Client: The target is an FMN reductase from Aliidongia dinghuensis: MGLVPAAVTIITARHGALRNGLTATAVTSVSAEPPQLLICVNRQASAEPLIDGAGRFAVNILTPAHEDAARRFAQSKLSAEERFAGGWIDLPSGVPALADALAVFDCRVVQQSRLGTHSLFIGEVLEIATGAGEPLLYHAGRYRTLA

My starting design is a 94-residue minibinder: RRRRYDGPVVPFDPDDPVFRYLIDIIVAFLEGLARRDREAVRDAFSRLRSLRRRSRGKDPRVYRMARSARAFLLGIIRDDGFEDYAFLLDDDDD

This is the structural model for those sequences.
Amino acid sequence: MGLVPAAVTIITARHGALRNGLTATAVTSVSAEPPQLLICVNRQASAEPLIDGAGRFAVNILTPAHEDAARRFAQSKLSAEERFAGGWIDLPSGVPALADALAVFDCRVVQQSRLGTHSLFIGEVLEIATGAGEPLLYHAGRYRTLA
Amino acid sequence: RRRRYDGPVVPFDPDDPVFRYLIDIIVAFLEGLARRDREAVRDAFSRLRSLRRRSRGKDPRVYRMARSARAFLLGIIRDDGFEDYAFLLDDDDD
């Protein structure tokens, strides 16, 4: 735990015909058995109502090759079409996932709380897909690599 | 289940009072941010710092949990651009 780097993620969701996501680092494990993640999502983020409505989300762990995607999903003014420019597939649930992510955690919401400007979601991890590479990191206002 | 979140969810044990305490800190932090209440935000981090300091060298599990909570709160500040509050997370013991 102490040697695990702080990784940049994209949290993605779909509800009906709508899909969206957000770049996030506020993601942490809260249970190993069952495997559960805690995420914190600004209620103004376009993805928040999709997570709430569908009860599903994916956490896509990024590599340095995904820095452009991280920047797109951090920009509040971009449309979903602009954000999902290439490299995305649909999980069996319909939730978008980054095909070459370092890892994808496919999650079902098991608890949630609306707290002022944010929602906390706890998701049970239903499936994990892993890829190759190193994590994309964010530190002191900059994207970085381990090396 | 139909229940809303009404108690702590822990990396280890939902009845763990340490996890419940950390969730309470996270809740207080978010409420303070929503109100733009700098003192409430500072107080939440002071509770976290106290827990980290009390556990350092004495209880590695609690120390790691407190460090993870700090990283999570930093993530919230970073993700939402609350950089004006980042100085509240600064301490020199780690």

How does it sit?

Consultant: Every structure and every change in binding here is a computed prediction, not a measurement. The binder rests on its second and fourth helices. From helix 2, Ile26, Val27 and Leu30 cover a largely nonpolar patch formed by target Cys40, Leu115, His118 and Leu120. From helix 4, Phe72 lies against target Ala26 to Thr28, Leu38 to Cys40, and Leu120, while Ile76 meets target Cys40 and His118.

Beside them are hydrogen bonds: binder Arg78 to target Thr25, binder Asp79 to target Thr25 and Ala26, and binder Asp80 to target Asn42 and His118. This design is our initial baseline.

Client: Does the binder bind better with Gly75Ala?

Consultant: No, it is predicted to bind worse. Binder Gly75 just grazes target Thr25 and Ala26, and with alanine there is no reliable pose. The helix probably passes too close to the target to fit an extra methyl group.

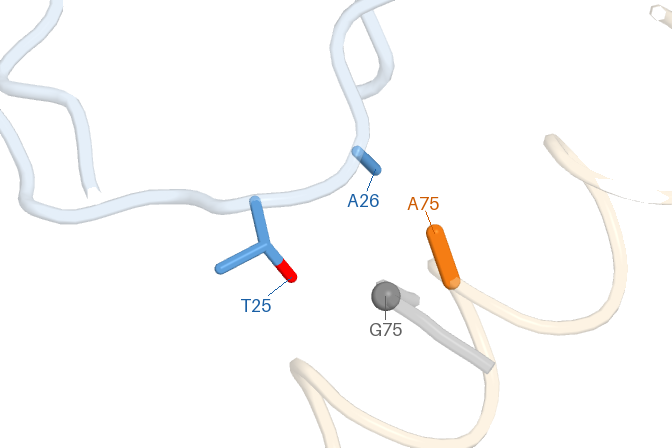
Gly75Ala, with the old residue in gray, the new side chain in orange, and target Thr25 and Ala26 in blue. Throughout, dashed lines are the polar contacts of just the one model drawn; the discussion ignores those that don't recur across predictions.

Client: Will Phe12Ile/Leu30Trp/Asp80Ser let it engage the target more strongly?

Consultant: No, far less strongly in the prediction, with no dependable placement. Binder Phe12 only brushes target Val30, but Leu30 sits in the nonpolar patch and Asp80 bonds to target Asn42 and His118. Tryptophan may crowd the patch, and serine may fall short of those partners, though the effects can't be separated.

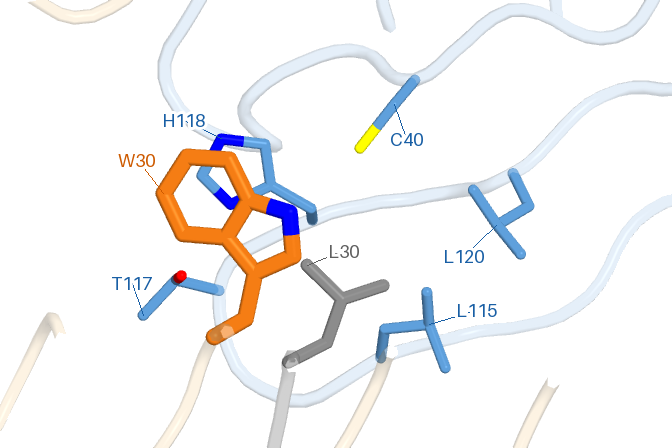
Leu30Trp among target Cys40, Leu115, His118 and Leu120.

Client: Is Arg78Phe bad news for binding?

Consultant: No, the predicted news is neutral, so the baseline stays. Phenylalanine gives up the hydrogen bond to target Thr25 but still lies against target Tyr138. Elsewhere, binder Arg2 gains a salt bridge to target Glu127. The lost bond may be dispensable, or offset by that gain.

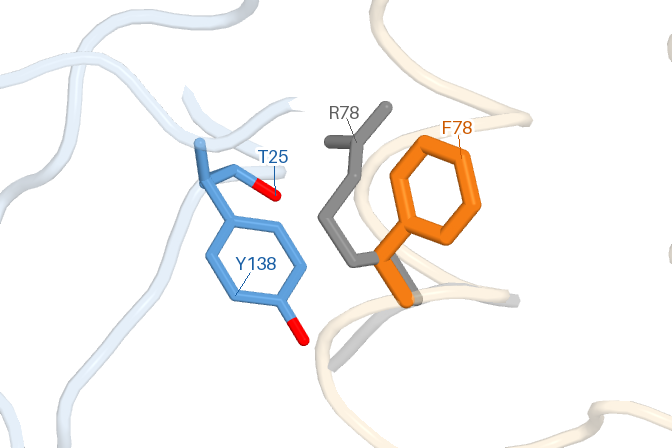
Arg78Phe beside target Thr25 and Tyr138.

Client: Rank Arg78Asp against the baseline: which binds more strongly?

Consultant: Neither; they are computed to be about equivalent, and we keep arginine. The short aspartate loses the hydrogen bond and only skims target Leu3, Thr25 and Tyr138. Since even a reversed charge is tolerated, this position probably contributes little.

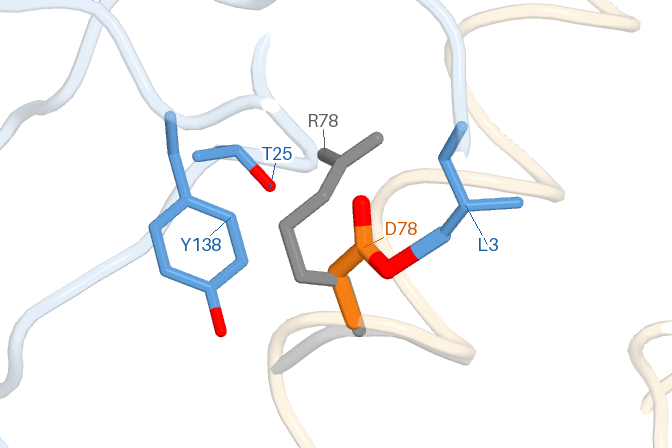
Arg78Asp with target Leu3, Thr25 and Tyr138.

Client: Is Tyr5Trp/Asp79Val favourable or unfavourable?

Consultant: Strongly unfavourable for predicted binding, leaving the pose uncertain. Binder Tyr5 has no consistent contact in the baseline, whereas Asp79 rests on target Ala24 and Thr25 and bonds to the backbone of target Thr25 and Ala26. A carboxylate suits backbone NH groups, and valine's side chain cannot bond to them. That is the likelier cause, though neither change is isolated.

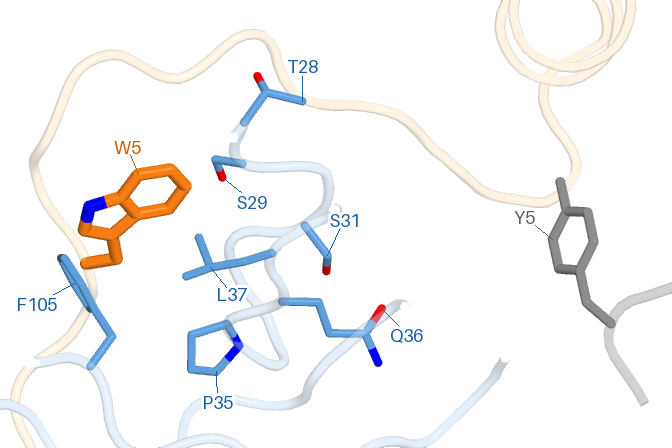
Tyr5Trp laid onto the earlier pose, near target Ser29, Pro35, Leu37 and Phe105.

Client: Does it bind better with Phe12Leu/Ala34Gly?

Consultant: Yes, better by prediction, and both changes enter the baseline. The pose shifts. Where binder Phe12 only brushes target Val30, Leu12 settles against target Gln111, Ser113, Leu120 and Ile122. Binder position 34 scarcely reaches target Thr117 with either residue. The leucine's new, partly hydrophobic seat is a plausible explanation, but the glycine may contribute too.

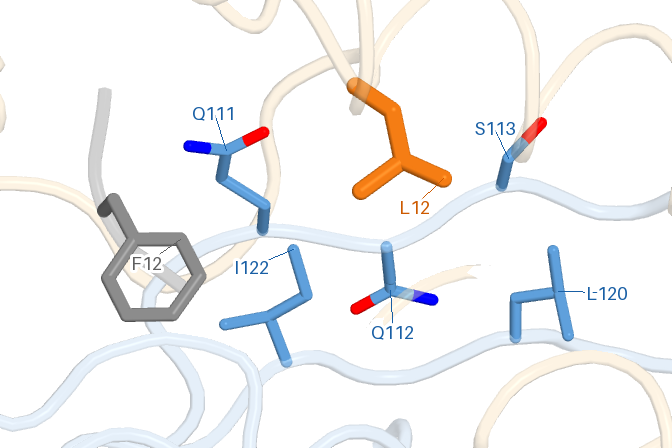
Phe12Leu, with the old binder laid onto the new pose, near target Gln111, Ser113, Leu120 and Ile122.

Client: Will Tyr5Gln/Asp79Met make it engage more strongly?

Consultant: No, it is expected to engage far less strongly, and no trustworthy pose emerges. Binder Tyr5 again has no regular contact to lose. Methionine is flexible, but cannot reproduce the bonds from binder Asp79 to target Thr25 and Ala26, which again suggests that the carboxylate matters.

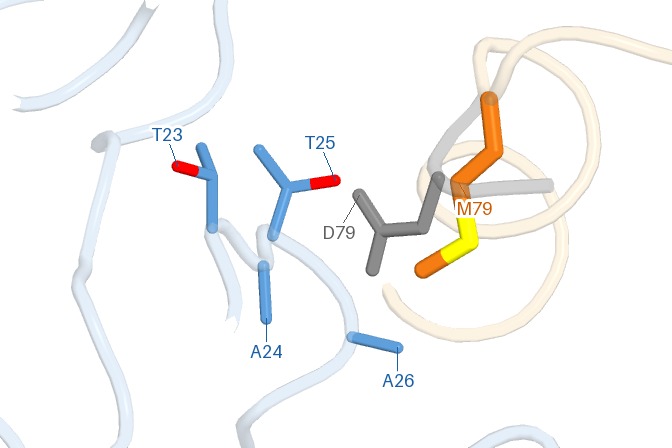
Asp79Met laid onto the earlier pose, beside target Thr23, Ala24, Thr25 and Ala26.

Client: Frankly, is Ile76Leu/Asp80Leu/Leu89Glu bad news?

Consultant: Yes, modelled binding suffers badly, and the placement becomes unreliable. Leucine at binder position 76 alters the shape facing target Cys40 and His118, and at position 80 it cannot hydrogen-bond to target Asn42 and His118. Binder Leu89 only grazes target Gly2 and Leu3. The lost bonds are a reasonable suspect, but any of the three changes could share the blame.

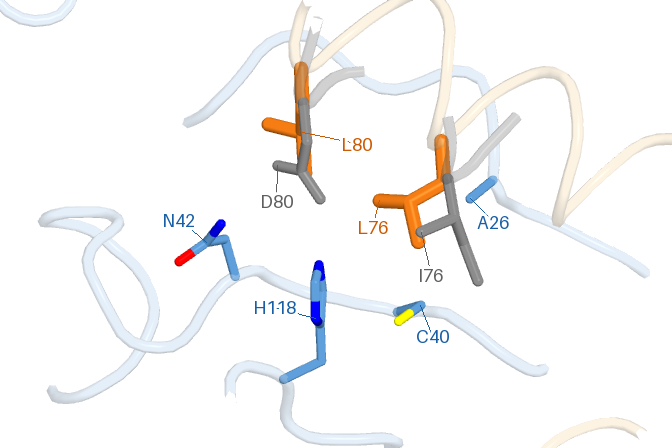
Ile76Leu/Asp80Leu laid onto the earlier pose, with target Ala26, Cys40, Asn42 and His118.

Client: Which binds more strongly, Arg3Lys or the baseline?

Consultant: Neither; the predictions look equivalent, so arginine stays. The pose shifts, but neither positively charged side chain keeps a contact with the target.

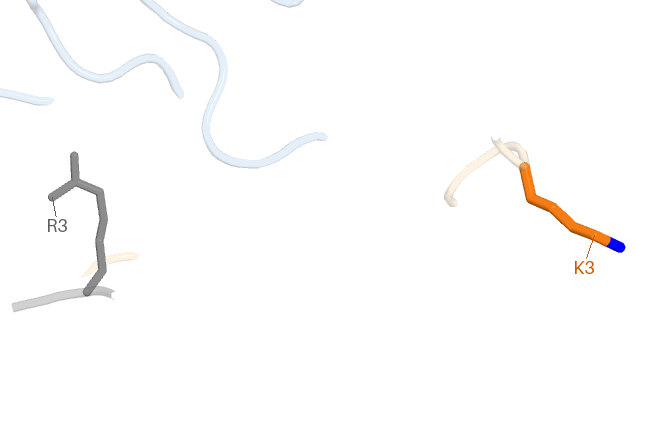
Arg3Lys, with the old binder laid onto the new pose and no target residue near enough to draw.

Client: Would you call Arg78Glu/Asp80Gly favourable or unfavourable?

Consultant: Very unfavourable, as computed. In a shifted pose, binder Glu78 lies against target Leu3 and Tyr138 without arginine's bond to target Thr25. Binder Gly80 loses hold of target Asn42 and His118. Because position 78 tolerates an acid in the starting design, I infer that removing Asp80 is the larger cost. Glycine may also loosen the helix.

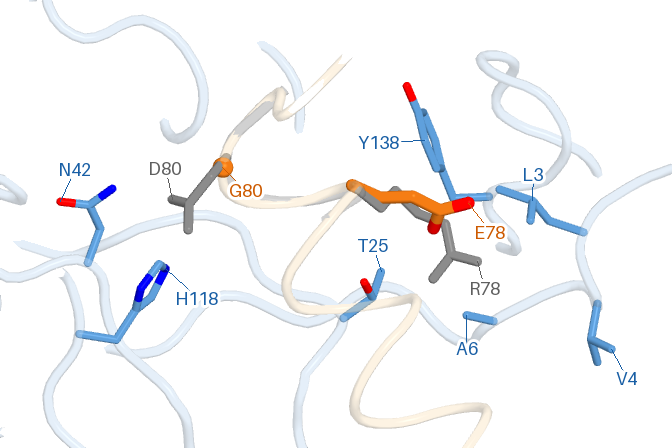
Arg78Glu/Asp80Gly with target Leu3, Thr25, Asn42, His118 and Tyr138.

Client: Does Gly75His make it bind better?

Consultant: No, predicted binding is far worse, with no convincing pose. A whole ring now needs room where binder Gly75 skims target Thr25 and Ala26. Together with the alanine result, this suggests a gap too narrow for a side chain.

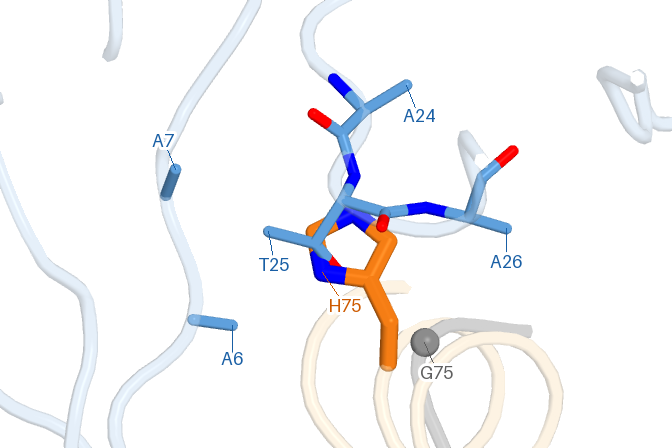
Gly75His laid onto the earlier pose, near target Ala6, Ala7, Thr25 and Ala26.

Client: Will it engage more strongly with Pro11Ser/Asp79Asn?

Consultant: No, far less strongly by prediction, and its placement is unresolved. Binder Pro11 has only glancing contact with target Gln111 and Gln112. Asparagine nearly matches binder Asp79 in shape, but drops the charge and swaps an acceptor oxygen for a donor group, which may suit the backbone of target Thr25 and Ala26 poorly. Losing proline's stiffness could also matter.

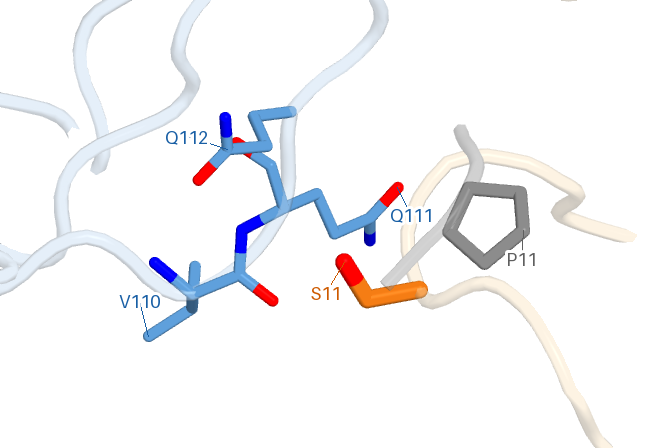
Pro11Ser laid onto the earlier pose, beside target Val110, Gln111 and Gln112.

Client: Is Val10Pro bad news for binding?

Consultant: No, good news: predicted binding rises greatly, and this becomes the baseline. Binder Val10 hardly reaches target Gln112, whereas Pro10 forms a backbone-to-backbone hydrogen bond with it. The pose shifts, and binder Val9 gains contact with target Val109, Val110 and Gln111. Proline restricts the backbone, so it may hold the loop in a shape that fits the target.

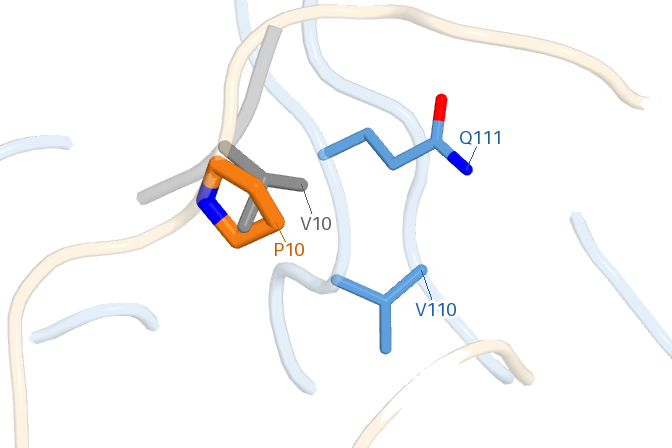
Val10Pro beside target Val110 and Gln111.

Client: Rank Ile76Val against the baseline.

Consultant: The baseline is predicted to bind more strongly. Valine still meets target Cys40 and His118, but the pose moves. Binder Asp80 gains packing against target Asn42, while binder Val9 leaves target Val109, Val110 and Gln112. Isoleucine's extra carbon may help seat the whole binder.

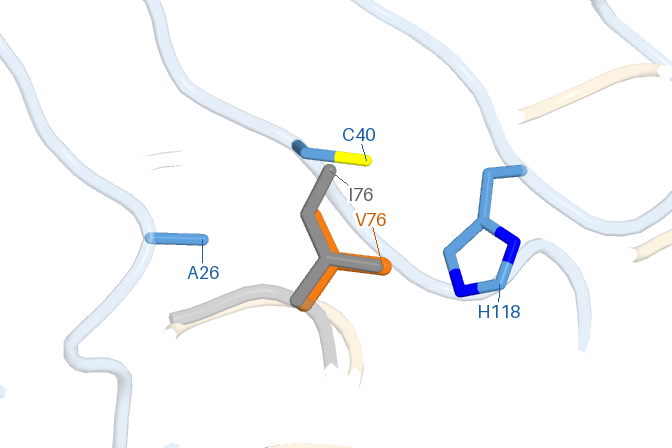
Ile76Val with target Ala26, Cys40 and His118.

Client: Is Leu74Ala/Asp91Glu favourable or unfavourable?

Consultant: Markedly unfavourable for expected binding. Binder Leu74 rests on target Leu3, whereas Ala74 meets target Met1 in a shifted pose. Binder position 91 has no lasting contact either way. Binder Leu89 gains backbone bonds to target Met1 and Gly2, but binder Val9 loses target Val109, Gln111 and Gln112. Shrinking the hydrophobic side chain seems the likelier cause, though the pair leaves that open.

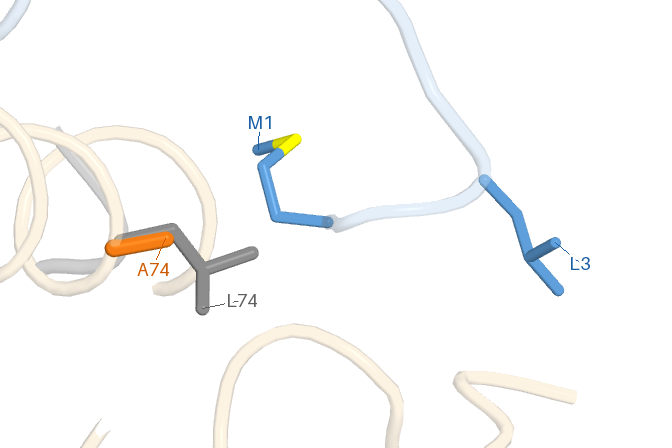
Leu74Ala beside target Met1 and Leu3.

Client: Does it bind better with Arg2Leu/Pro8Ile/Val9Ile?

Consultant: Yes, better in the prediction, and all three are kept. Binder positions 2 and 8 have no stable contact beforehand. In the new pose, Leu2 lies on target Ser29, Pro35, Leu37 and Phe105, and Ile8 on target Ile61. Binder position 9 moves from the target stretch of Val109 to Gln112 over to target Val27 to Ser29, Leu37, Ile61 and Phe105.

Binder Arg3 also picks up target Ala32, and binder Tyr5 reaches target Ala103 and Phe105. In exchange, binder Pro10 loses its bond to target Gln112, and binder Leu12 leaves target Gln111 and Gln112. Covering this nonpolar surface probably outweighs the losses, but no single change can take the credit.

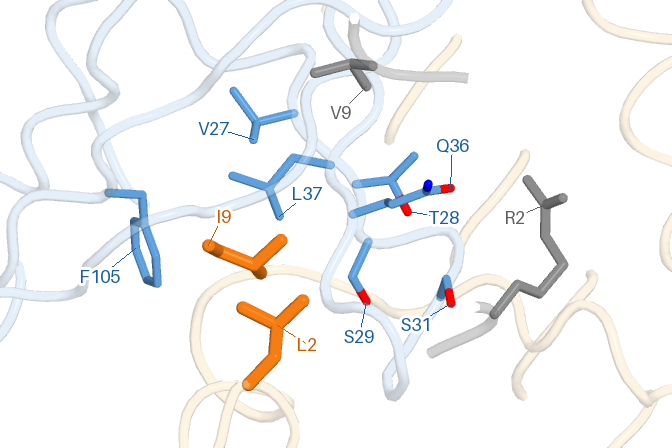
Arg2Leu/Val9Ile, with the old binder laid onto the new pose, near target Val27, Ser29, Leu37 and Phe105.

Client: Which design is best overall?

Consultant: That one, which is predicted to bind far better than the start. It carries Arg2Leu/Pro8Ile/Val9Ile/Val10Pro/Phe12Leu/Ala34Gly: RLRRYDGIIPPLDPDDPVFRYLIDIIVAFLEGLGRRDREAVRDAFSRLRSLRRRSRGKDPRVYRMARSARAFLLGIIRDDGFEDYAFLLDDDDD

Its interface is modelled with confidence. The backbones of binder Pro10 and Leu12 now bond to the backbone of target Ser29, while binder Leu12, Pro14 and Phe19 gather around target Val30.

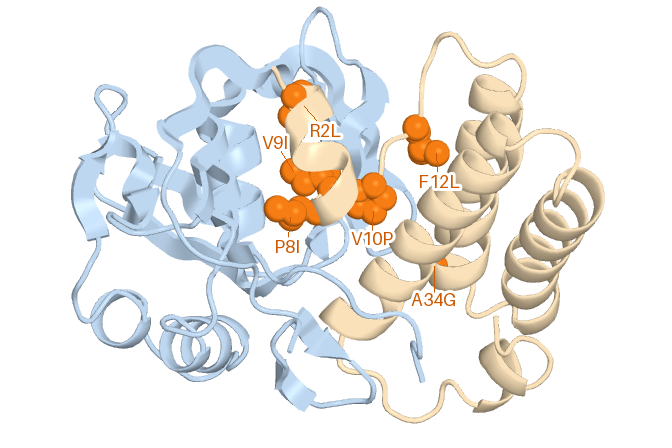
The whole final complex, with the target pale blue, the binder pale orange, and side chains that differ from the start as orange spheres.

Client: So what does this target want from a binder?

Consultant: The predictions favour a hydrophobic centre, with binder Val27, Leu30, Phe72 and Ile76 over the patch around target Cys40, Leu115 and Leu120. Only position 76 is varied alone there, and isoleucine beats valine. Alongside, they favour carboxylates: binder Asp79 for the backbone of target Thr25 and Ala26, and binder Asp80 for target Asn42 and His118. Every design replacing either fares far worse, though always with other changes present. Binder position 78 is permissive.

They also favour aliphatic side chains at binder positions 2, 8 and 9, as a group, facing target Leu37, Ile61 and Phe105. Proline is preferred at binder position 10, and Leu12 helps when paired with Gly34. They argue against adding a side chain at binder Gly75 or removing either aspartate and, less certainly, against enlarging binder Leu30 or trimming Leu74.